Researcher: The target is a BFN domain-containing protein: MLSKVIYSGIEMKHTITVAEVQGIALDRESQLPIVLLKTSHPGRIIPIPVGPSEASAIIVEVEKVHPPRPLTHDLIAELFHRHNFSLLYSEIRDRIEDTYTAFIHYRRHFRKHSMEVRPSDAIALALRMEAPIHINPLLLAEAEHSLDVFRHLHGDDILLLEPDYRDHAV

The starting design is a 72-residue minibinder: NRLLRLARRYFRFGKRRLRRNGGDEDELEELERAYERVEEAAEEGDDDDEDPALVDAFIAFLQVFFRVLRRR

Folding the sequences together gives this model.
């Protein structure tokens, strides 16, 4: 059964699951930092393994740090601007074994495009260009219901990002 | 200064984690030196969060932070 994604600037009509970066888990057993996305409607935690430089790039975007020389995602955003592309949303689509697949959805004029990217780039570009992060609702069935449950089950230390990006109630 | 406060928060978190998980003294020293460079840049930059030296020091600190905390 194909899920239908409906995006509206005014309201989400049916089953669009949007996520925000809530924090980064530092699992000693894994070799990778894990970006924690918190979804809404329903609320779930999607753990996205990323590399160290990818985690740093996501923090730079979450914290709105603007280096004097553009980083890779700044360069991509500038190319979008110069060529009149706009990012509509990023998407975390599938989980294949222990990795996620991701896409960016963008447009120029009335023509829409998509491109497969690394999940870390999908997250960083969405943050940089202020676009939503969509989660395929089929991924929610195996997701943990809250940060507290995730922390209890995995025992990981979690670096919560600034309060502006966190829901107080779990 | 905002970037210094962020670096201090991450440094305290990373220091606690390294000590609890048996990180060696070289890793802790490397993290501390990277944090101290953020501190020095913040003092020299008159609390300007967009000062290039401060931003570069902060980004370098983040790279060290995730590198030393990714131990097997």
């Amino acid at each position: 059964m194909l899920s239908k994604v409906i995006y509206s600037g005014i309201e989400m009509k049916h089953t669009i699951t949007v996520a925000e970066v809530q924090g980064i888990a530092l699992d000693r057993e894994s070799q990778l930092p894990i970006v924690l996305l918190k979804t809404s409607h329903p609320g779930r935690i999607i753990p996205i393994p990323v590399g160290p430089s990818e985690a740093s790039a996501i923090i730079v975007e979450v914290e709105k740090v603007h280096p004097p020389r553009p980083l890779t995602h700044d360069l991509i955003a500038e190319l979008f601007h110069r060529h009149n592309f706009s990012l509509l949303y990023s998407e975390i689509r599938d989980r294949i074994e222990d990795t996620y697949t991701a896409f960016i959805h963008y447009r120029r004029h009335f023509r829409k495009h998509s491109m497969e990217v690394r999940p870390s780039d999908a997250i960083a570009l969405a943050l940089r260009m202020e676009a939503p992060i969509h989660i395929n609702p089929l991924l929610l069935a195996e997701a943990e219901h809250s940060l507290d449950v995730f922390r209890h089950l995995h025992g990981d230390d979690i670096l919560l990002l600034e309060p502006d990006y966190r829901d107080h109630a779990v | 200064n905002r970037l210094l406060r962020l670096a201090r928060r991450y440094f305290r978190f990373g220091k606690r984690r390294l000590r609890r998980n048996g990180g060696d003294e070289d890793e802790l020293e490397e993290l501390e030196r990277a944090y101290e460079r953020v501190e020095e840049a913040a003092e020299e930059g008159d609390d300007d969060d967009e000062d290039p030296a401060l931003v570069d020091a902060f980004i370098a600190f983040l790279q060290v932070f995730f590198r030393v905390l990714r131990r097997r």

How does it sit?

Modeller: All structures and binding outcomes here are computed predictions, not measurements. The binder's first helix runs along target Glu63, Leu26 and Asp157 to Leu160. Its third helix reaches from the target's Val65 to Pro68 loop across to a largely nonpolar patch, where binder Phe66 meets Ile24, Leu26, Pro33, Pro52, Ala55, Ser56 and Ile59.

Researcher: Tighter or looser binding after Phe58 to Met and Phe66 to Trp, in the third helix?

Modeller: Much looser, by prediction. Met58 loses phenylalanine's contact with target Val65, while Trp66 touches the same patch as before. The larger ring may fit poorly, but either edit could be responsible.

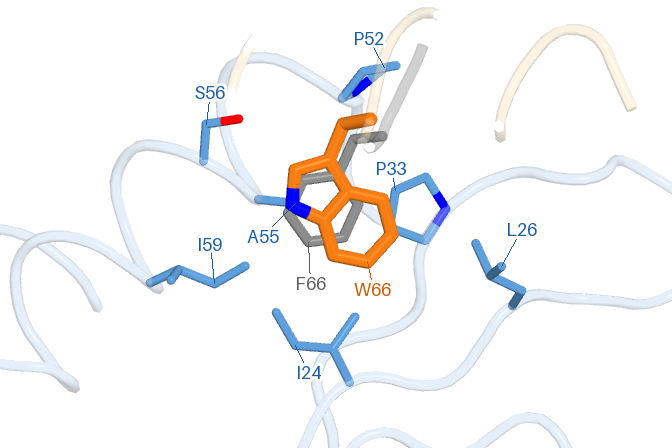
Phe66 to Trp, old side chain gray and new orange, with target residues including Ile24, Pro33 and Ile59 in blue. Throughout, dashed lines are the polar contacts of just the one model drawn; a bond that most other predictions lack is treated as absent in the text.

Researcher: Would a variant with Tyr10 to His and Arg71 to Trp bind better or worse?

Modeller: Worse; predicted binding drops. In the first helix, His10 keeps target Leu159 but loses Ile59 and the hydrogen bond to Glu63. Binder loop residue 71 grazes target Gln31 instead of Arg28. These contacts don't single out a cause.

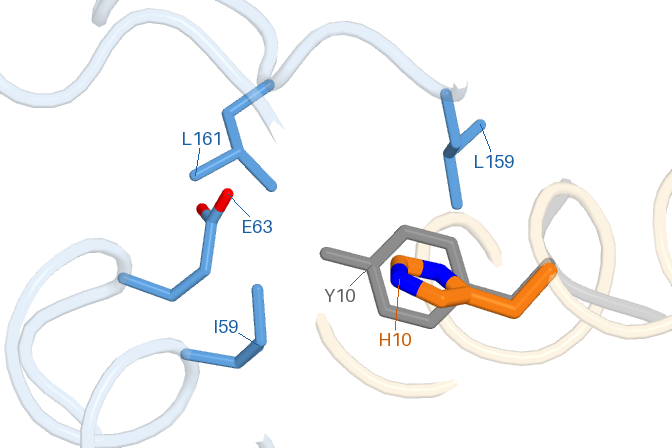
Tyr10 to His, beside target Ile59, Glu63 and Leu159.

Researcher: Estimate whether Gln63 to Asn improves, impairs or maintains binding.

Modeller: It likely improves it. Gln63, in the third helix, only brushes target Ser56, whereas Asn63 hydrogen-bonds to it. The shorter side chain may place its amide better. This becomes the parent sequence, on which further edits build.

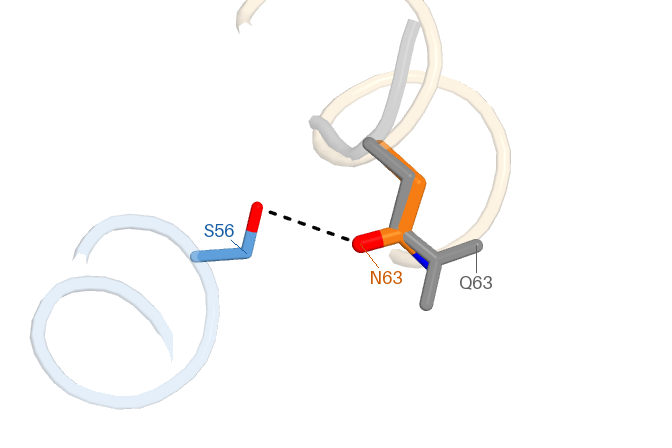
Gln63 to Asn, beside target Ser56.

Researcher: Tighter or looser after Tyr10 to Met and Arg17 to Leu, in the first helix?

Modeller: Tighter, the prediction says, and both are kept. Met10 retains target Leu159 but gives up Ile59 and Glu63. Leu17 loses arginine's salt bridge to target Asp157 and hydrogen bond to the Leu26 backbone. Elsewhere, binder Leu3, Leu6 and Phe58 gain packing against target Val65, Leu161 and Ile59 respectively, while some third-helix contacts go. That repacking may outweigh the losses, though neither edit can be credited alone.

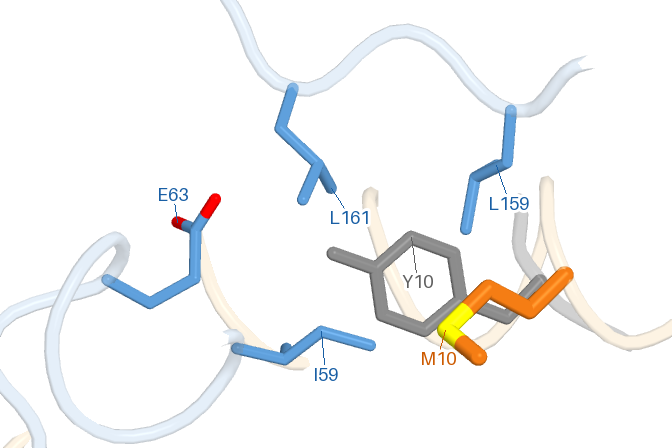
Tyr10 to Met, beside target Ile59, Glu63, Leu159 and Leu161.

Researcher: I'm considering ordering Phe13 to Tyr with Leu69 to Phe. Better or worse than the parent sequence?

Modeller: Worse; expected binding falls. In the first helix, Tyr13 hydrogen-bonds to the target's Asp157 backbone but no longer rests against Leu26 and Ile158. In the third, Phe69 meets target Leu26 more fully than leucine does. Trading nonpolar contact for a polar one at binder position 13 may be the cost, but the edits aren't separated.

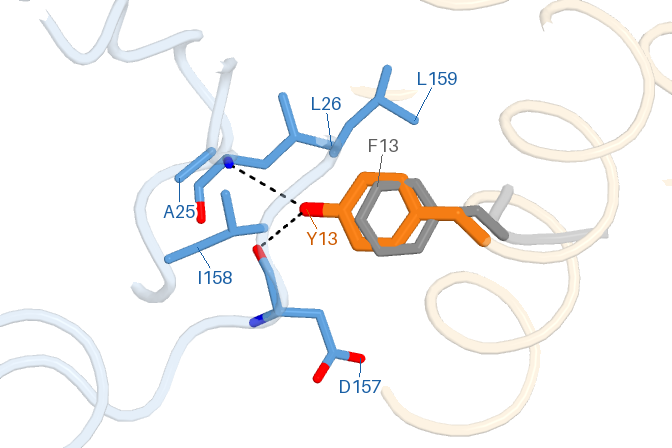
Phe13 to Tyr, beside target Leu26, Asp157 and Ile158.

Researcher: What is your estimate for Arg9 to Ser?

Modeller: It likely impairs binding. Arg9 reaches from the first helix to hydrogen-bond with the target's Leu160 backbone. Serine seems too short for that and only skims target Leu159. Binder Phe66 also loses target Ile24.

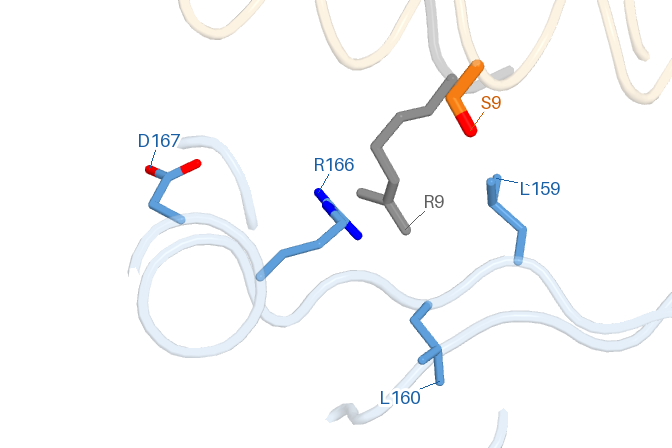
Arg9 to Ser, beside target Leu159 and Leu160.

Researcher: Tighter or looser after Phe66 to Thr?

Modeller: Far looser, as modelled. Thr66 keeps target Pro52 and hydrogen-bonds to Ser56, but leaves the rest of the patch, and the binder shifts. A small polar side chain apparently cannot replace the ring's broad nonpolar surface.

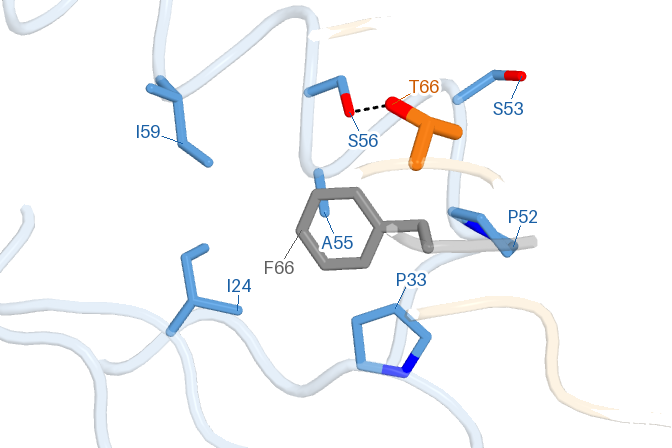
Phe66 to Thr, beside target Pro33, Pro52 and Ser56.

Researcher: Would Arg20 to Glu bind better or worse?

Modeller: Worse; computed binding drops. This first-helix position loses its salt bridge with target Asp157, and glutamate finds no lasting partner, plausibly because the two acids repel. Binder Arg16 pairs with Asp157 instead, seemingly without making up the loss.

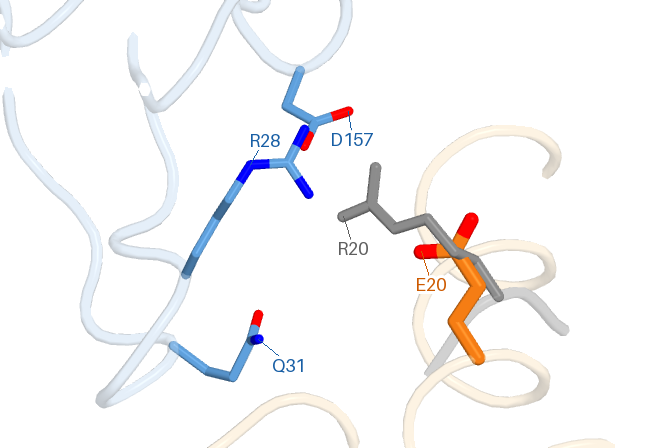
Arg20 to Glu, with target Arg28, Gln31 and Asp157.

Researcher: Does Phe66 to Tyr improve, impair or maintain binding?

Modeller: It likely impairs it severely. The ring keeps much of the patch but loses target Ile24 and Leu26. The added hydroxyl probably suits these nonpolar surroundings poorly, since burying one without a hydrogen-bond partner is costly.

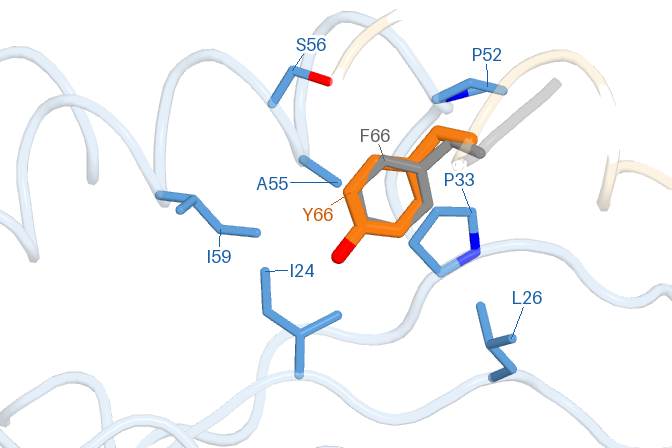
Phe66 to Tyr, with target Ile24, Leu26, Pro33 and Pro52.

Researcher: Tighter or looser after Arg2 to His and Arg70 to Ala?

Modeller: Neither, really, in the prediction, so the parent sequence stays. In the first helix, His2 hydrogen-bonds to target Glu63 without arginine's salt bridge, and touches Arg166. Binder loop residue 70 exchanges target Leu32 for Pro33 and Pro52. Gains and losses may cancel.

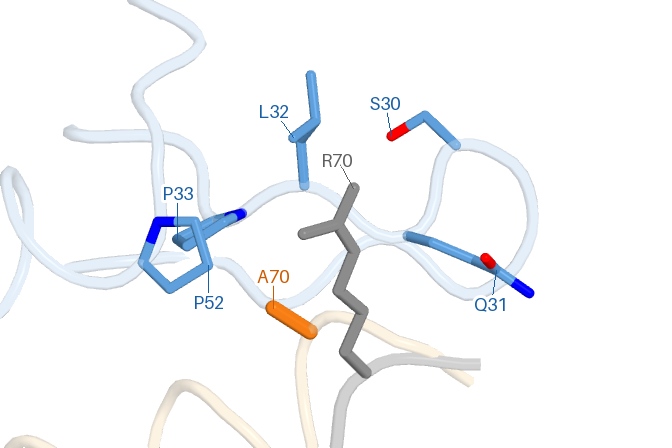
Arg70 to Ala, with target Leu32, Pro33 and Pro52.

Researcher: If I order Asp56 to Leu with Phe66 to His, should I expect better or worse binding?

Modeller: Expect far worse. In the parent sequence, Asp56 grazes target Pro68 and Phe66 covers the nonpolar patch. The variant cannot be placed reliably on the target, so there are no new contacts to interpret. Histidine's polarity is one possible cause.

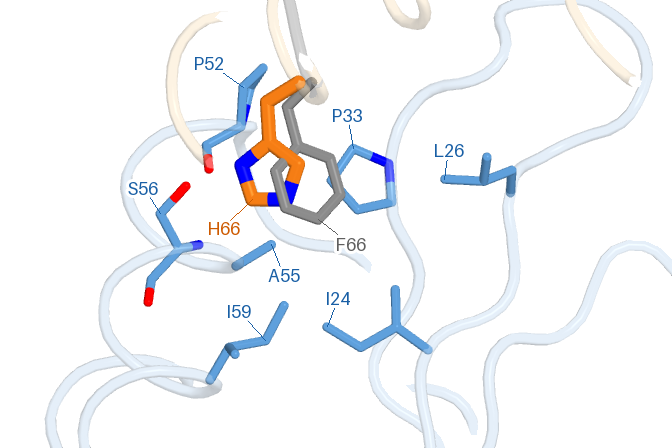
Phe66 to His, overlaid on the parent sequence's pose, with target Ile24, Leu26 and Pro33.

Researcher: Estimate the effect of Leu62 to Ala.

Modeller: It likely impairs binding greatly. Leu62, a helical turn from Phe66, lies against target Ser56 and Ile59, while alanine scarcely reaches Ser56. Binder Phe58 also loses target Val65. Leucine's bulk seems necessary to fill this space.

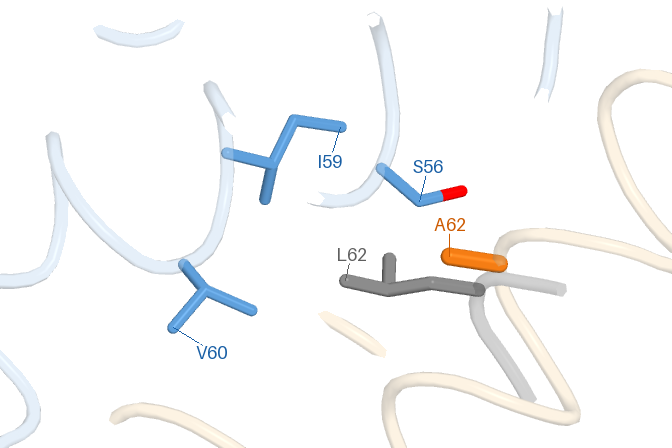
Leu62 to Ala, beside target Ser56, Ile59 and Val60.

Researcher: Tighter or looser after Val55 to Ala?

Modeller: Tighter, by prediction, and the edit joins the parent sequence. Binder Ala55 keeps target Pro67 and releases Val65, which binder Ile59 picks up. A smaller side chain may let the third helix settle better against this loop.

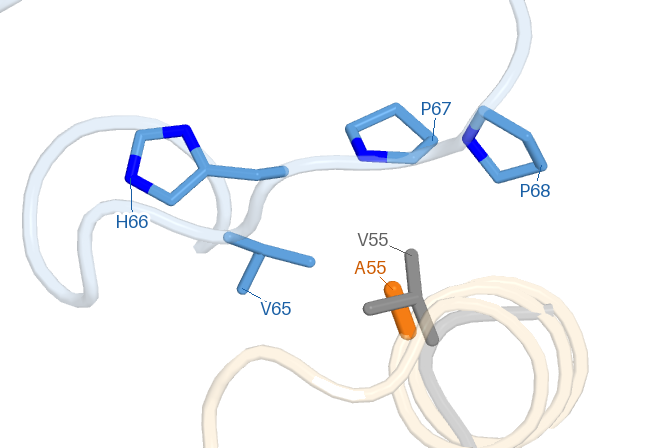
Val55 to Ala, beside target Val65 through Pro68.

Researcher: Better or worse with Leu6 to Arg and Phe66 to Leu?

Modeller: Much worse; modelled binding drops sharply. Leu66 holds only target Pro52, Ala55 and Ser56. In the first helix, Arg6 loses target Leu159 but gains a salt bridge to Glu63 and hydrogen bonds to the Leu160 and Leu161 backbone, while binder Arg9 loses its bond there. Poorer coverage of the patch would fit earlier steps, though Arg6 may contribute.

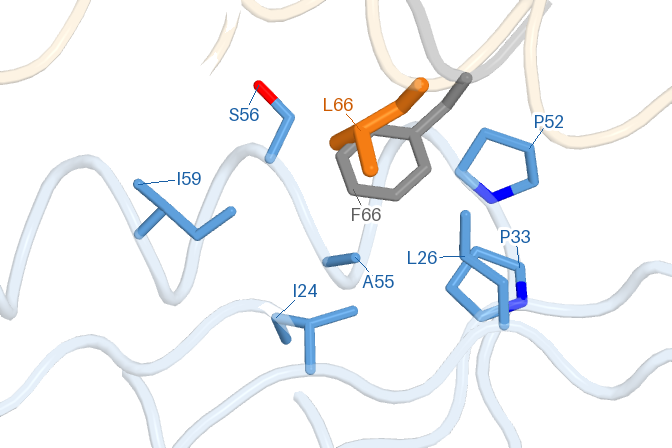
Phe66 to Leu, with target Leu26, Pro52, Ala55 and Ser56.

Researcher: Does Asp56 to Gln improve, impair or maintain binding?

Modeller: It likely maintains it, and isn't kept. Asp56, in the third helix, now rests against target Pro68, which glutamine only brushes. Neither that contact nor the charge appears to matter much.

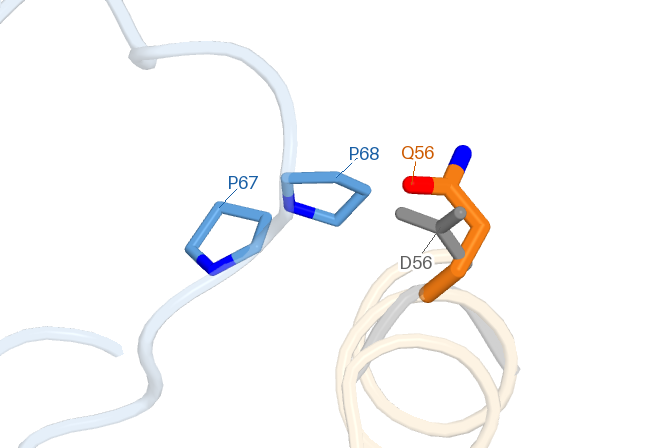
Asp56 to Gln, beside target Pro67 and Pro68.

Researcher: Tighter or looser after Arg9 to Leu and Ala55 to Leu?

Modeller: Far looser, as computed. Leu9 loses the hydrogen bond to the target's Leu160 backbone. Leu55 touches target Val65 as well as Pro67, while binder Ile59 trades target Val60 for Leu71. Earlier steps suggest that both losing Arg9 and enlarging residue 55 could hurt, but their shares are unknown.

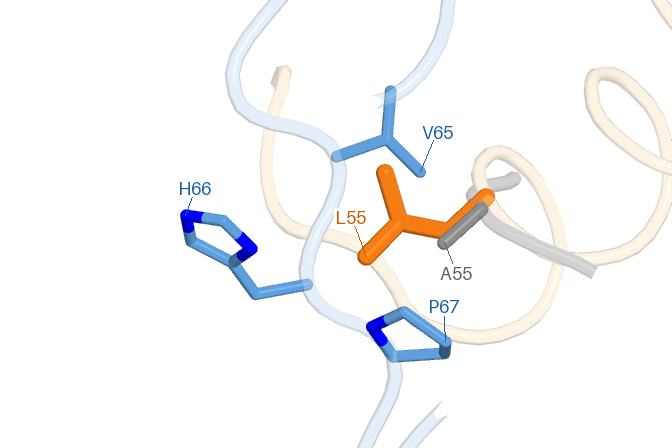
Ala55 to Leu, beside target Val65, His66 and Pro67.

Researcher: Would Glu50 to Lys bind better or worse?

Modeller: Neither; predicted binding is about the same, and the parent sequence stands. Glu50, in a binder loop, has no stable target partner, and lysine just grazes target His66. The position is probably too peripheral for its charge to count.

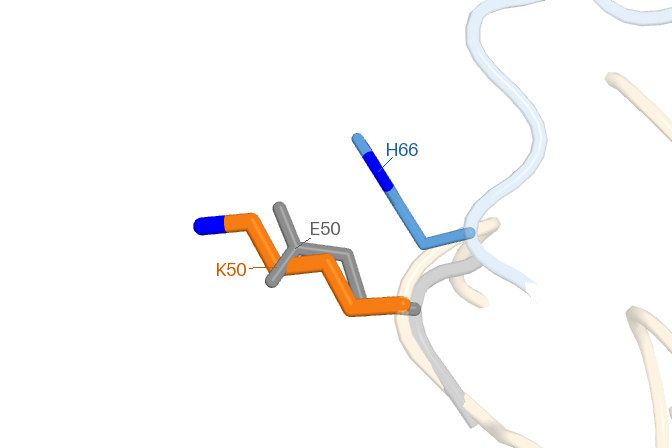
Glu50 to Lys, near target His66.

Researcher: Which design comes out best overall?

Modeller: The one carrying Tyr10 to Met, Arg17 to Leu, Val55 to Ala and Gln63 to Asn: NRLLRLARRMFRFGKRLLRRNGGDEDELEELERAYERVEEAAEEGDDDDEDPALADAFIAFLNVFFRVLRRR

It is predicted to bind far better than the start, with a confidently modelled interface.

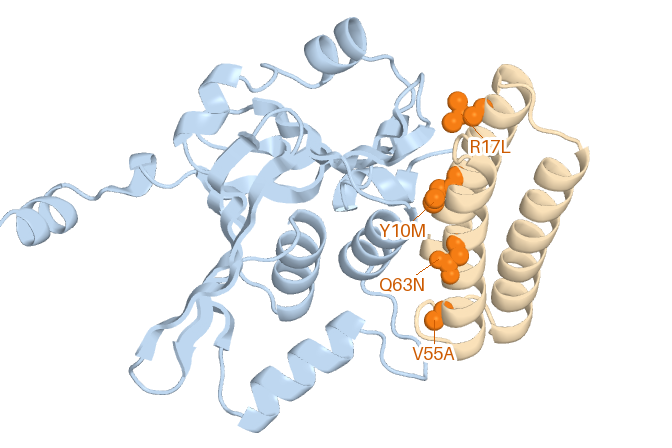
The final complex, target pale blue and binder pale orange, with side chains changed from the start as orange spheres.

Researcher: What does this target want from a binder?

Modeller: The predictions favor phenylalanine at binder position 66, on the patch around target Ile24, Leu26 and Pro33, with Leu62 alongside. They favor small alanine at binder position 55, against the target's Pro67 loop, and asparagine at 63, although its hydrogen bond doesn't persist in the final design.

On the first helix, they favor Arg9 reaching the target's Leu160 backbone and Arg20 pairing with target Asp157. Nonpolar Met10, Phe13 and Leu17 also appear suitable, though only paired edits support them.

The changes to avoid are shrinking Leu62, replacing Arg9, making position 20 acidic and, above all, altering Phe66: every variant with a larger, smaller or more polar residue there is predicted to bind far worse.